Mutating an antibody Fv against a YhbY family RNA-binding protein

The target was a YhbY family RNA-binding protein from Erysipelothrix.

Target sequence: MLSNADKKKLRSIAHEEKAIVQIGKNGITDTVLESFENALLAHNLVKINLLKSAPVTTDDVAQVLVDQFSVDVISNVGRVLIVYRYNKEGRIII

Starting Fv, with each chain numbered sequentially: VH: EVHLLESGGNLVQPGGSLRLSCAASGFLFIYAFMSWVRQAPGKGLEWVSGVGIEESNADYADAVKGRFTITRDNSKNTLYLQMNSLRAEDTAIYYCAKKVRLRGEKVFGSWGQGTLVTVSS VL: DIQMTQSPSSLSASVGDRVTITCQASQDIGTYLAWYQQKPGKAPELRIYDADSLHTGVPSRFSGSGSGTDFTFTISSLQPEDIATYYCQQSYGSRLTFGPGTKVDIK

Co-folded model of the target and the binder:
Amino acid sequence: MLSNADKKKLRSIAHEEKAIVQIGKNGITDTVLESFENALLAHNLVKINLLKSAPVTTDDVAQVLVDQFSVDVISNVGRVLIVYRYNKEGRIII
Amino acid sequence: EVHLLESGGNLVQPGGSLRLSCAASGFLFIYAFMSWVRQAPGKGLEWVSGVGIEESNADYADAVKGRFTITRDNSKNTLYLQMNSLRAEDTAIYYCAKKVRLRGEKVFGSWGQGTLVTVSS
Amino acid sequence: DIQMTQSPSSLSASVGDRVTITCQASQDIGTYLAWYQQKPGKAPELRIYDADSLHTGVPSRFSGSGSGTDFTFTISSLQPEDIATYYCQQSYGSRLTFGPGTKVDIK
């Protein structure tokens, strides 16, 4: 579990990061979950953007990511969710 | 807390049918990958079937393909296994398991306590 | 399907002993290997994933290593509560398969 200080540092880093997964009108599908995993393997700090048409909330997405991908939620504001998964070989090490 | 509770295990004759249920709570069931894993008495673990969050995304071990059908009812948070044309070798404890992805791995993070199916004359 | 083997099939050791179990895959699976502990009469529990990463709450006496086709699970100092059957599982393929298990007892 990340400390609040760690989360603040990660939010600062994430402001400059470009790794984005988008969720649209089809919501969370098997393809979307595969995209999450690919993004987390390539970038251990990931932004998720929910389009207006998405039939799910950022809270729903956050719960799925915590439950299934063992991520830490860094930020959940508006339609943007930022998550982190520790990886000793990862680009961002806290 | 994740909770998985299997039911429906029973004694049946060869050629019979049985439907197993797994009641789930403590997580968003509709977005979880679910599986059945069995263990014959005194034997090891054998993956039986799994289903993704889309109902068409189901897969089966060769030993049960064509005889078993995995389904899910998202409105009831319940996973099912329909078992037809049962054989003595299907005798096992059947576990319901929730898959998780830990650094790209598909592993079983949560298990029920199992339900016993016995296929005997 | 990817075939998994384990060695030994069973072992007995004393409290405090170092215990080592091996697992082999029929093809290169990278580090996509997990280890489960199943205590008598209980459901299996995940202990190690990604070959060497401890699952949350797992005691530090448990460890894993290996990549490719050869993997090792180690209990550095066997405790009475470690009596169980241990299974490896490959997570590389779409159809997940388990090793045949290794039964660990205290003598």

All structures and mutational effects described here were computed, and none was measured in an experiment.

Round 1. VH Val100 to Ile and VH Arg101 to Phe, both in CDR-H3, were together predicted to be advantageous. Ile100 rested against target Gln68, as valine had. Phe101 kept the main-chain hydrogen bond with target Gln68 and the contact with Phe69, while adding packing against Glu37 and a backbone hydrogen bond to Arg85. An aromatic ring plausibly suited this patch, though neither mutation was tested alone. Both were carried forward.

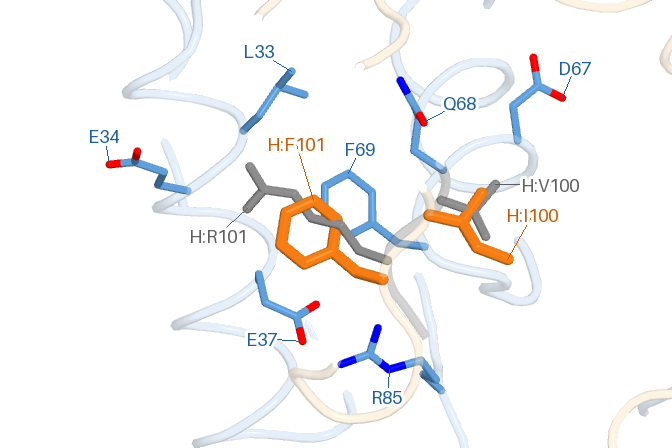
VH Val100 to Ile and Arg101 to Phe near target Glu37, Gln68 and Phe69, with old side chains gray, new ones orange and target residues blue. Dashes in these pictures mark polar contacts in a single prediction; only those that persist from model to model count as bonds in the text.

Round 2. VH Tyr31 to Asn in CDR-H1, paired with VH Gly104 to Ala in CDR-H3, came out far behind in the prediction. Tyr31 had covered target Ile28 and Val64, and the Gly104 backbone had hydrogen-bonded to target Glu37. The variant could not be placed reliably, so lost hydrophobic cover and crowding at the glycine were only possible explanations.

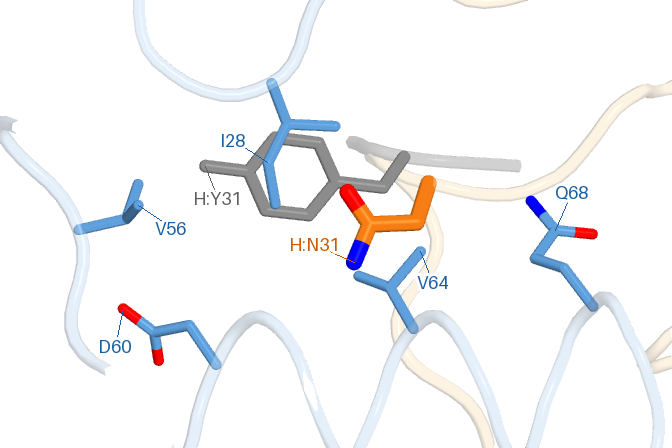
VH Tyr31 to Asn, overlaid on the earlier design's pose, near target Ile28 and Val64.

Round 3. With VH Ile100 to Trp and VH Phe101 to Leu, the design underperformed in silico. Trp100 only grazed target Asp67, Gln68 and Ser70, whereas isoleucine had packed against Gln68. Leu101 retained the backbone bonds and the contact with target Phe69 but no longer lay against Glu37. Shape, and not just hydrophobicity, seemed to matter here.

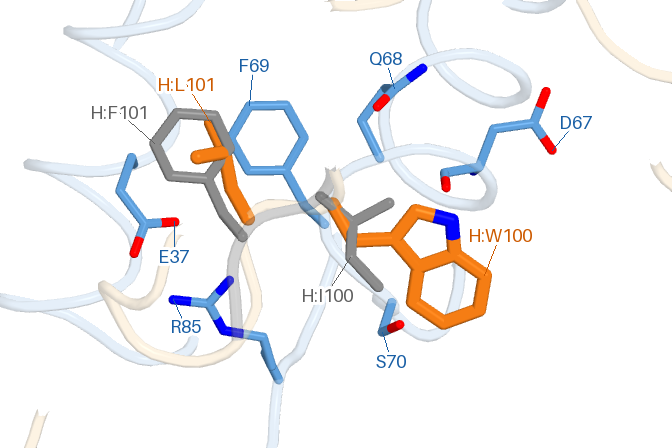
VH Ile100 to Trp and Phe101 to Leu beside target Glu37, Gln68 and Phe69.

Round 4. VH Gly52 to Ile, in CDR-H2, was predicted to be severely damaging. The glycine had made only glancing contact with target Asp30, and the mutant had no dependable pose. A branched side chain may have crowded the site or distorted the loop, since glycine can fit spaces and backbone angles that other residues cannot.

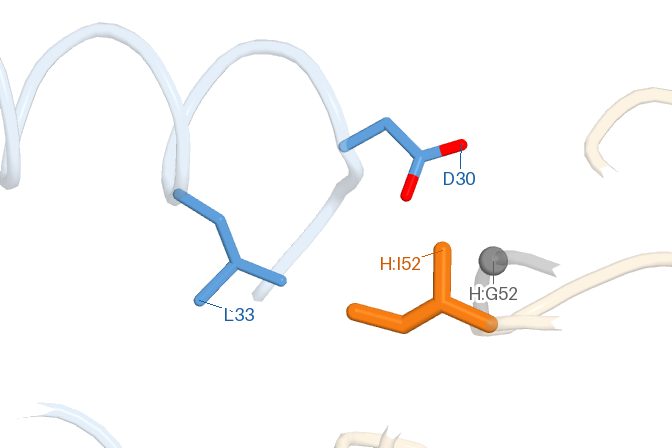
VH Gly52 to Ile with target Asp30 and Leu33.

Round 5. VH Ala32 to Gly, in CDR-H1, was predicted to be neutral. Both residues merely brushed target Gln68, suggesting that the methyl group contributed little. VH Lys98 gained a hydrogen bond to that glutamine without evident benefit, and the mutation was not kept.

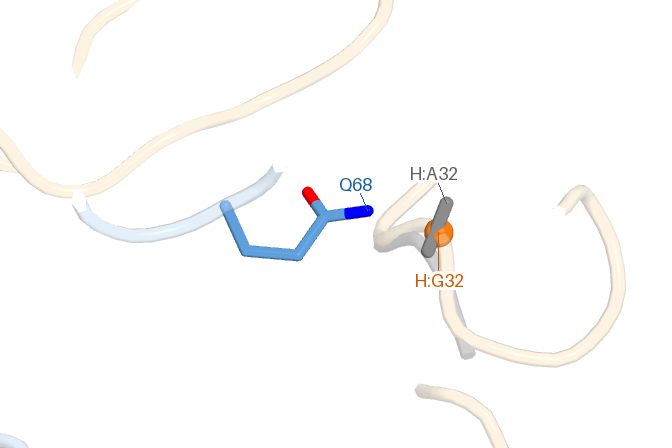
VH Ala32 to Gly next to target Gln68.

Round 6. VH Ile100 to Thr and VL Asp52 to Asn, the latter in CDR-L2, were predicted to be tolerated, with no net gain. Thr100 traded packing against target Gln68 for a hydrogen bond to its backbone, while the uncharged VL Asn52 lost the salt bridge to target Lys88. Either the effects offset each other or both were small. Neither mutation was retained.

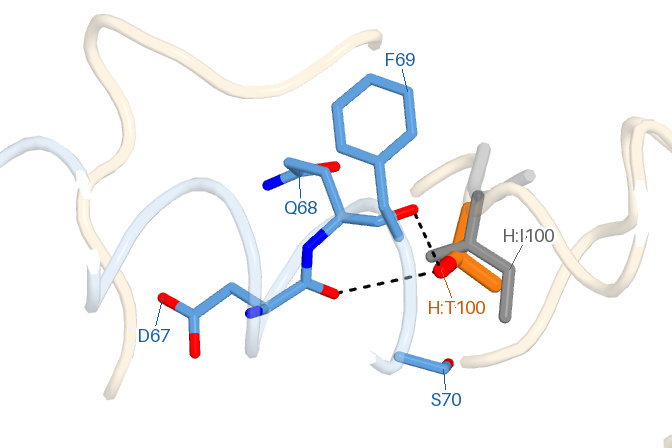
VH Ile100 to Thr alongside target Asp67, Gln68, Phe69 and Ser70.

Round 7. Combining VH Tyr31 to Thr with VH Ala32 to Asp was predicted to diminish binding sharply. No trustworthy pose emerged. Threonine was probably too short to replace the ring against target Ile28 and Val64, and aspartate may have been poorly accommodated beside target Gln68 and the acidic Asp67.

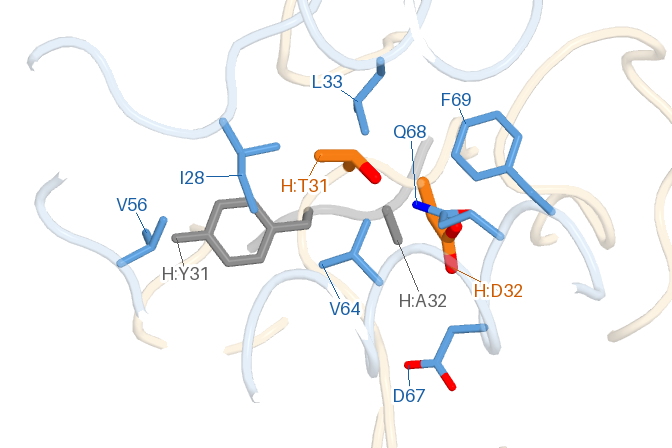
VH Tyr31 to Thr and Ala32 to Asp, overlaid on the earlier design's pose, near target Ile28, Val64 and Gln68.

Round 8. VH Ile53 to Arg, in CDR-H2, came out behind the best design so far in the prediction. Isoleucine had nestled against target Ile28, Thr29, Asp30 and Leu33. Arginine kept the backbone bond to Asp30 and added a hydrogen bond to the main chain of Ile28, but this apparently did not repay the lost packing.

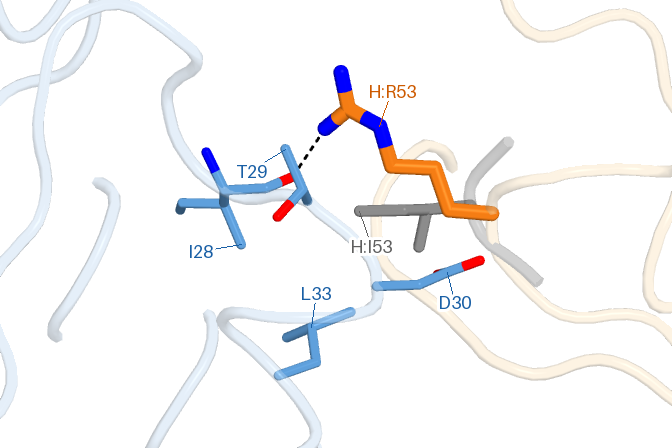
VH Ile53 to Arg among target Ile28, Thr29, Asp30 and Leu33.

Round 9. The CDR-H3 pair VH Phe101 to Arg and VH Arg103 to Tyr was predicted to be deleterious. Arg101 preserved the contacts of the phenylalanine. Arg103 had hydrogen-bonded to target Asn87 and lain against the like-charged Lys88, whereas Tyr103 bonded to the backbone of target Tyr86 and packed against Tyr86 and Asn87. These contacts did not clearly explain the decline.

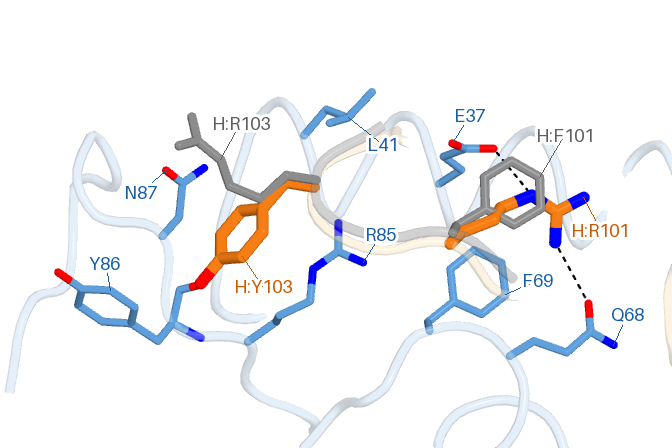
VH Phe101 to Arg and Arg103 to Tyr with target Glu37, Phe69, Tyr86 and Asn87.

Round 10. VH Phe27 to Arg in CDR-H1, together with VH Arg103 to Leu, came out level in the prediction. Phe27 had only skimmed target Asp67, while Arg27 formed a salt bridge with target Asp60 and a hydrogen bond to Gln63. Leu103 packed against target Asn87 but gave up the hydrogen bond there and the Lys88 contact. At target Asp67, VH Leu28 gained packing and VH Lys98 exchanged a hydrogen bond for a salt bridge. Gains and losses may have balanced, and the pair was not adopted.

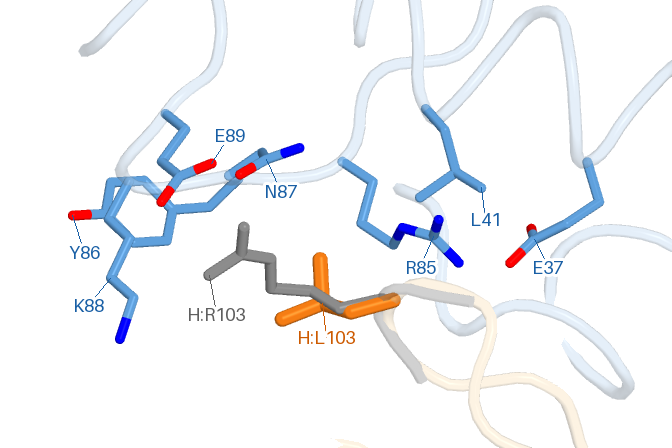
VH Arg103 to Leu near target Asn87 and Lys88.

Round 11. VH Leu102 to Asn, in CDR-H3, underperformed in silico. A faint contact with target Ser70 became a hydrogen bond, so the contacts alone did not account for the result. One possibility is that the bond did not cover the cost of stripping water from the amide.

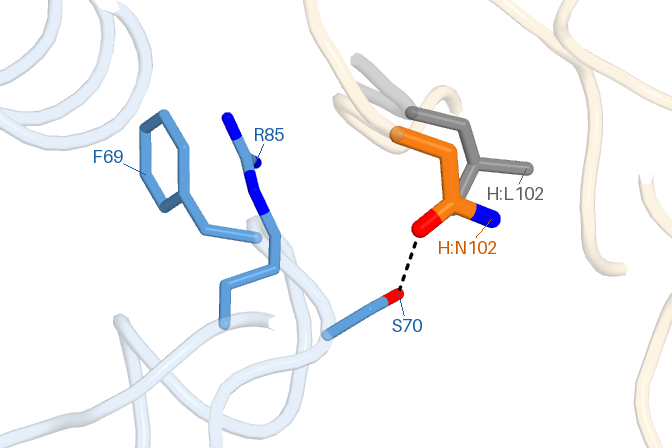
VH Leu102 to Asn beside target Phe69, Ser70 and Arg85.

Round 12. VH Ile53 to Phe with VH Gly104 to Asn was predicted to be strongly deleterious. The modelled complex was too uncertain to reveal new contacts. The ring may have fitted poorly where isoleucine had met target Ile28 and Leu33, or asparagine may have disturbed the backbone that bonded to target Glu37.

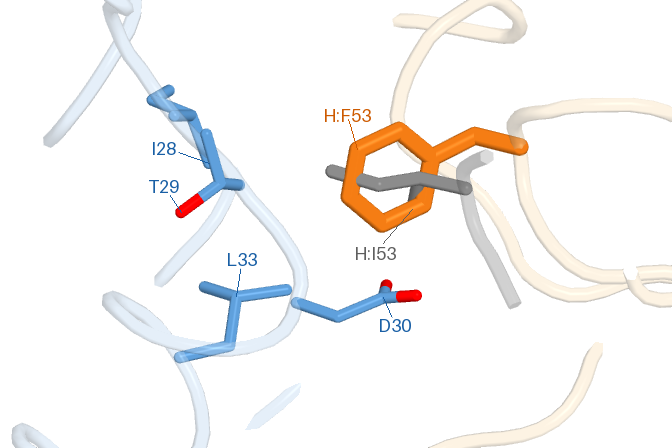
VH Ile53 to Phe with target Ile28, Thr29, Asp30 and Leu33.

Round 13. VH Asn57 to Pro in CDR-H2 and VH Phe101 to His were jointly predicted to diminish binding. The pose was unresolved, but proline could not have donated the hydrogen bond that Asn57 gave to target Asp30. The more polar histidine may also have suited target Phe69 less well. The round 1 variant remained the best design so far.

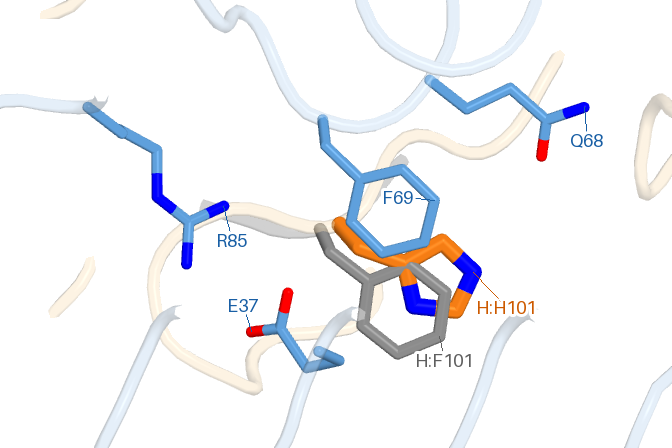
VH Phe101 to His near target Glu37, Gln68, Phe69 and Arg85.

Round 14. VH Phe33 to Gln, in CDR-H1, was predicted to boost binding greatly. Glutamine still packed against target Leu33 and added a hydrogen bond to Asp30, probably a better match for a spot where a hydrophobic and an acidic residue meet. Elsewhere, VH Phe101 gained contact with target Leu33, and VH Lys98 switched from a hydrogen bond with the backbone of target Asp67 to a salt bridge with its side chain. The mutation was carried forward.

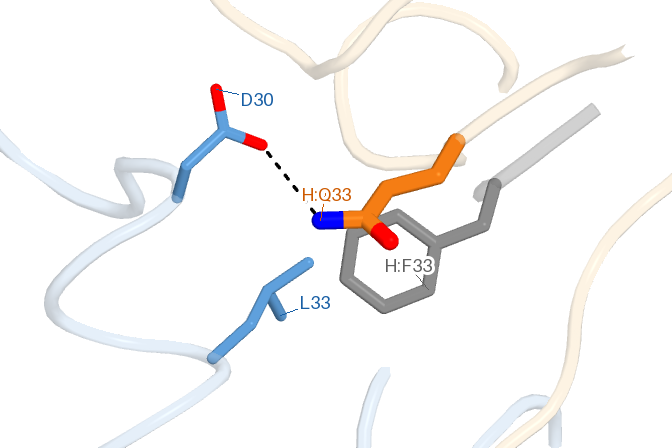
VH Phe33 to Gln next to target Asp30 and Leu33.

Round 15. With VH Glu105 to Asn and VH Val107 to Leu, both in CDR-H3, the variant outperformed the best design so far in silico. Neither position touched the target consistently before or after, and VH Phe101 lost its contact with target Leu33, so the contacts did not explain the gain. Removing a negative charge facing an acidic surface, or reshaping the loop, might have helped. Both mutations were kept.

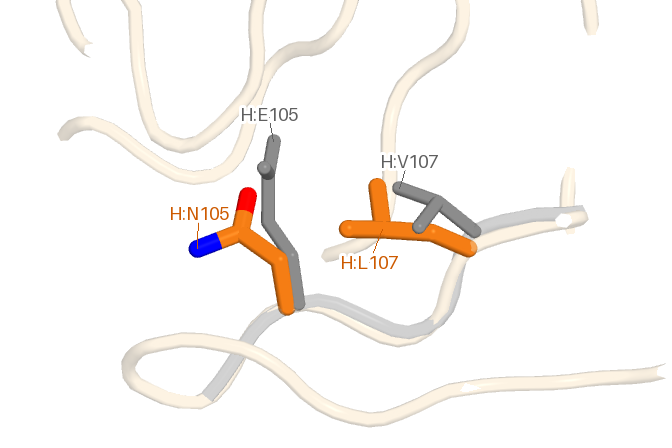
VH Glu105 to Asn and Val107 to Leu, with no target residue near enough to be drawn.

The best design overall came from round 15 and finished far ahead of the starting Fv in the prediction, with a confidently modelled interface. It carried Phe33 to Gln, Val100 to Ile, Arg101 to Phe, Glu105 to Asn and Val107 to Leu, all in VH.

Final sequence: VH: EVHLLESGGNLVQPGGSLRLSCAASGFLFIYAQMSWVRQAPGKGLEWVSGVGIEESNADYADAVKGRFTITRDNSKNTLYLQMNSLRAEDTAIYYCAKKIFLRGNKLFGSWGQGTLVTVSS VL: DIQMTQSPSSLSASVGDRVTITCQASQDIGTYLAWYQQKPGKAPELRIYDADSLHTGVPSRFSGSGSGTDFTFTISSLQPEDIATYYCQQSYGSRLTFGPGTKVDIK

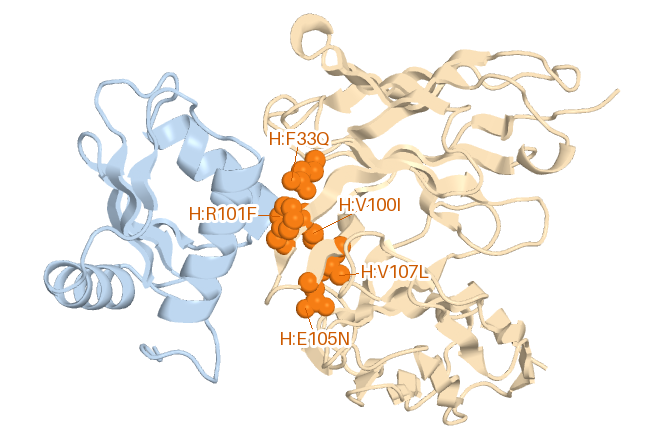
The whole final complex, with the target pale blue, the binder pale orange and the side chains that differ from the start as orange spheres.

Against this target, the predictions favored well-fitted hydrophobic side chains bordered by partners for its acidic residues. The packing came from an aromatic VH Tyr31 over target Ile28, Val56 and Val64, a branched VH Ile53 against target Ile28 and Leu33, and an aromatic VH Phe101 against target Glu37 and Phe69. A compact residue such as VH Ile100 suited target Gln68. The clearest single gain was VH Gln33, which joined VH Asn57 in offering an amide to target Asp30 without giving up packing. VH Lys98 supplied a positive charge for target Asp67, and VH Asn105 and Leu107 were favored as a pair despite making no steady contact.

The predictions argued against a bulky residue in place of VH Gly52, arginine in place of VH Ile53 and asparagine in place of VH Leu102, even though the latter two added hydrogen bonds. They also suggested keeping VH Tyr31 large, VH Gly104 small and tryptophan out of VH position 100, although those changes were seen only alongside other mutations.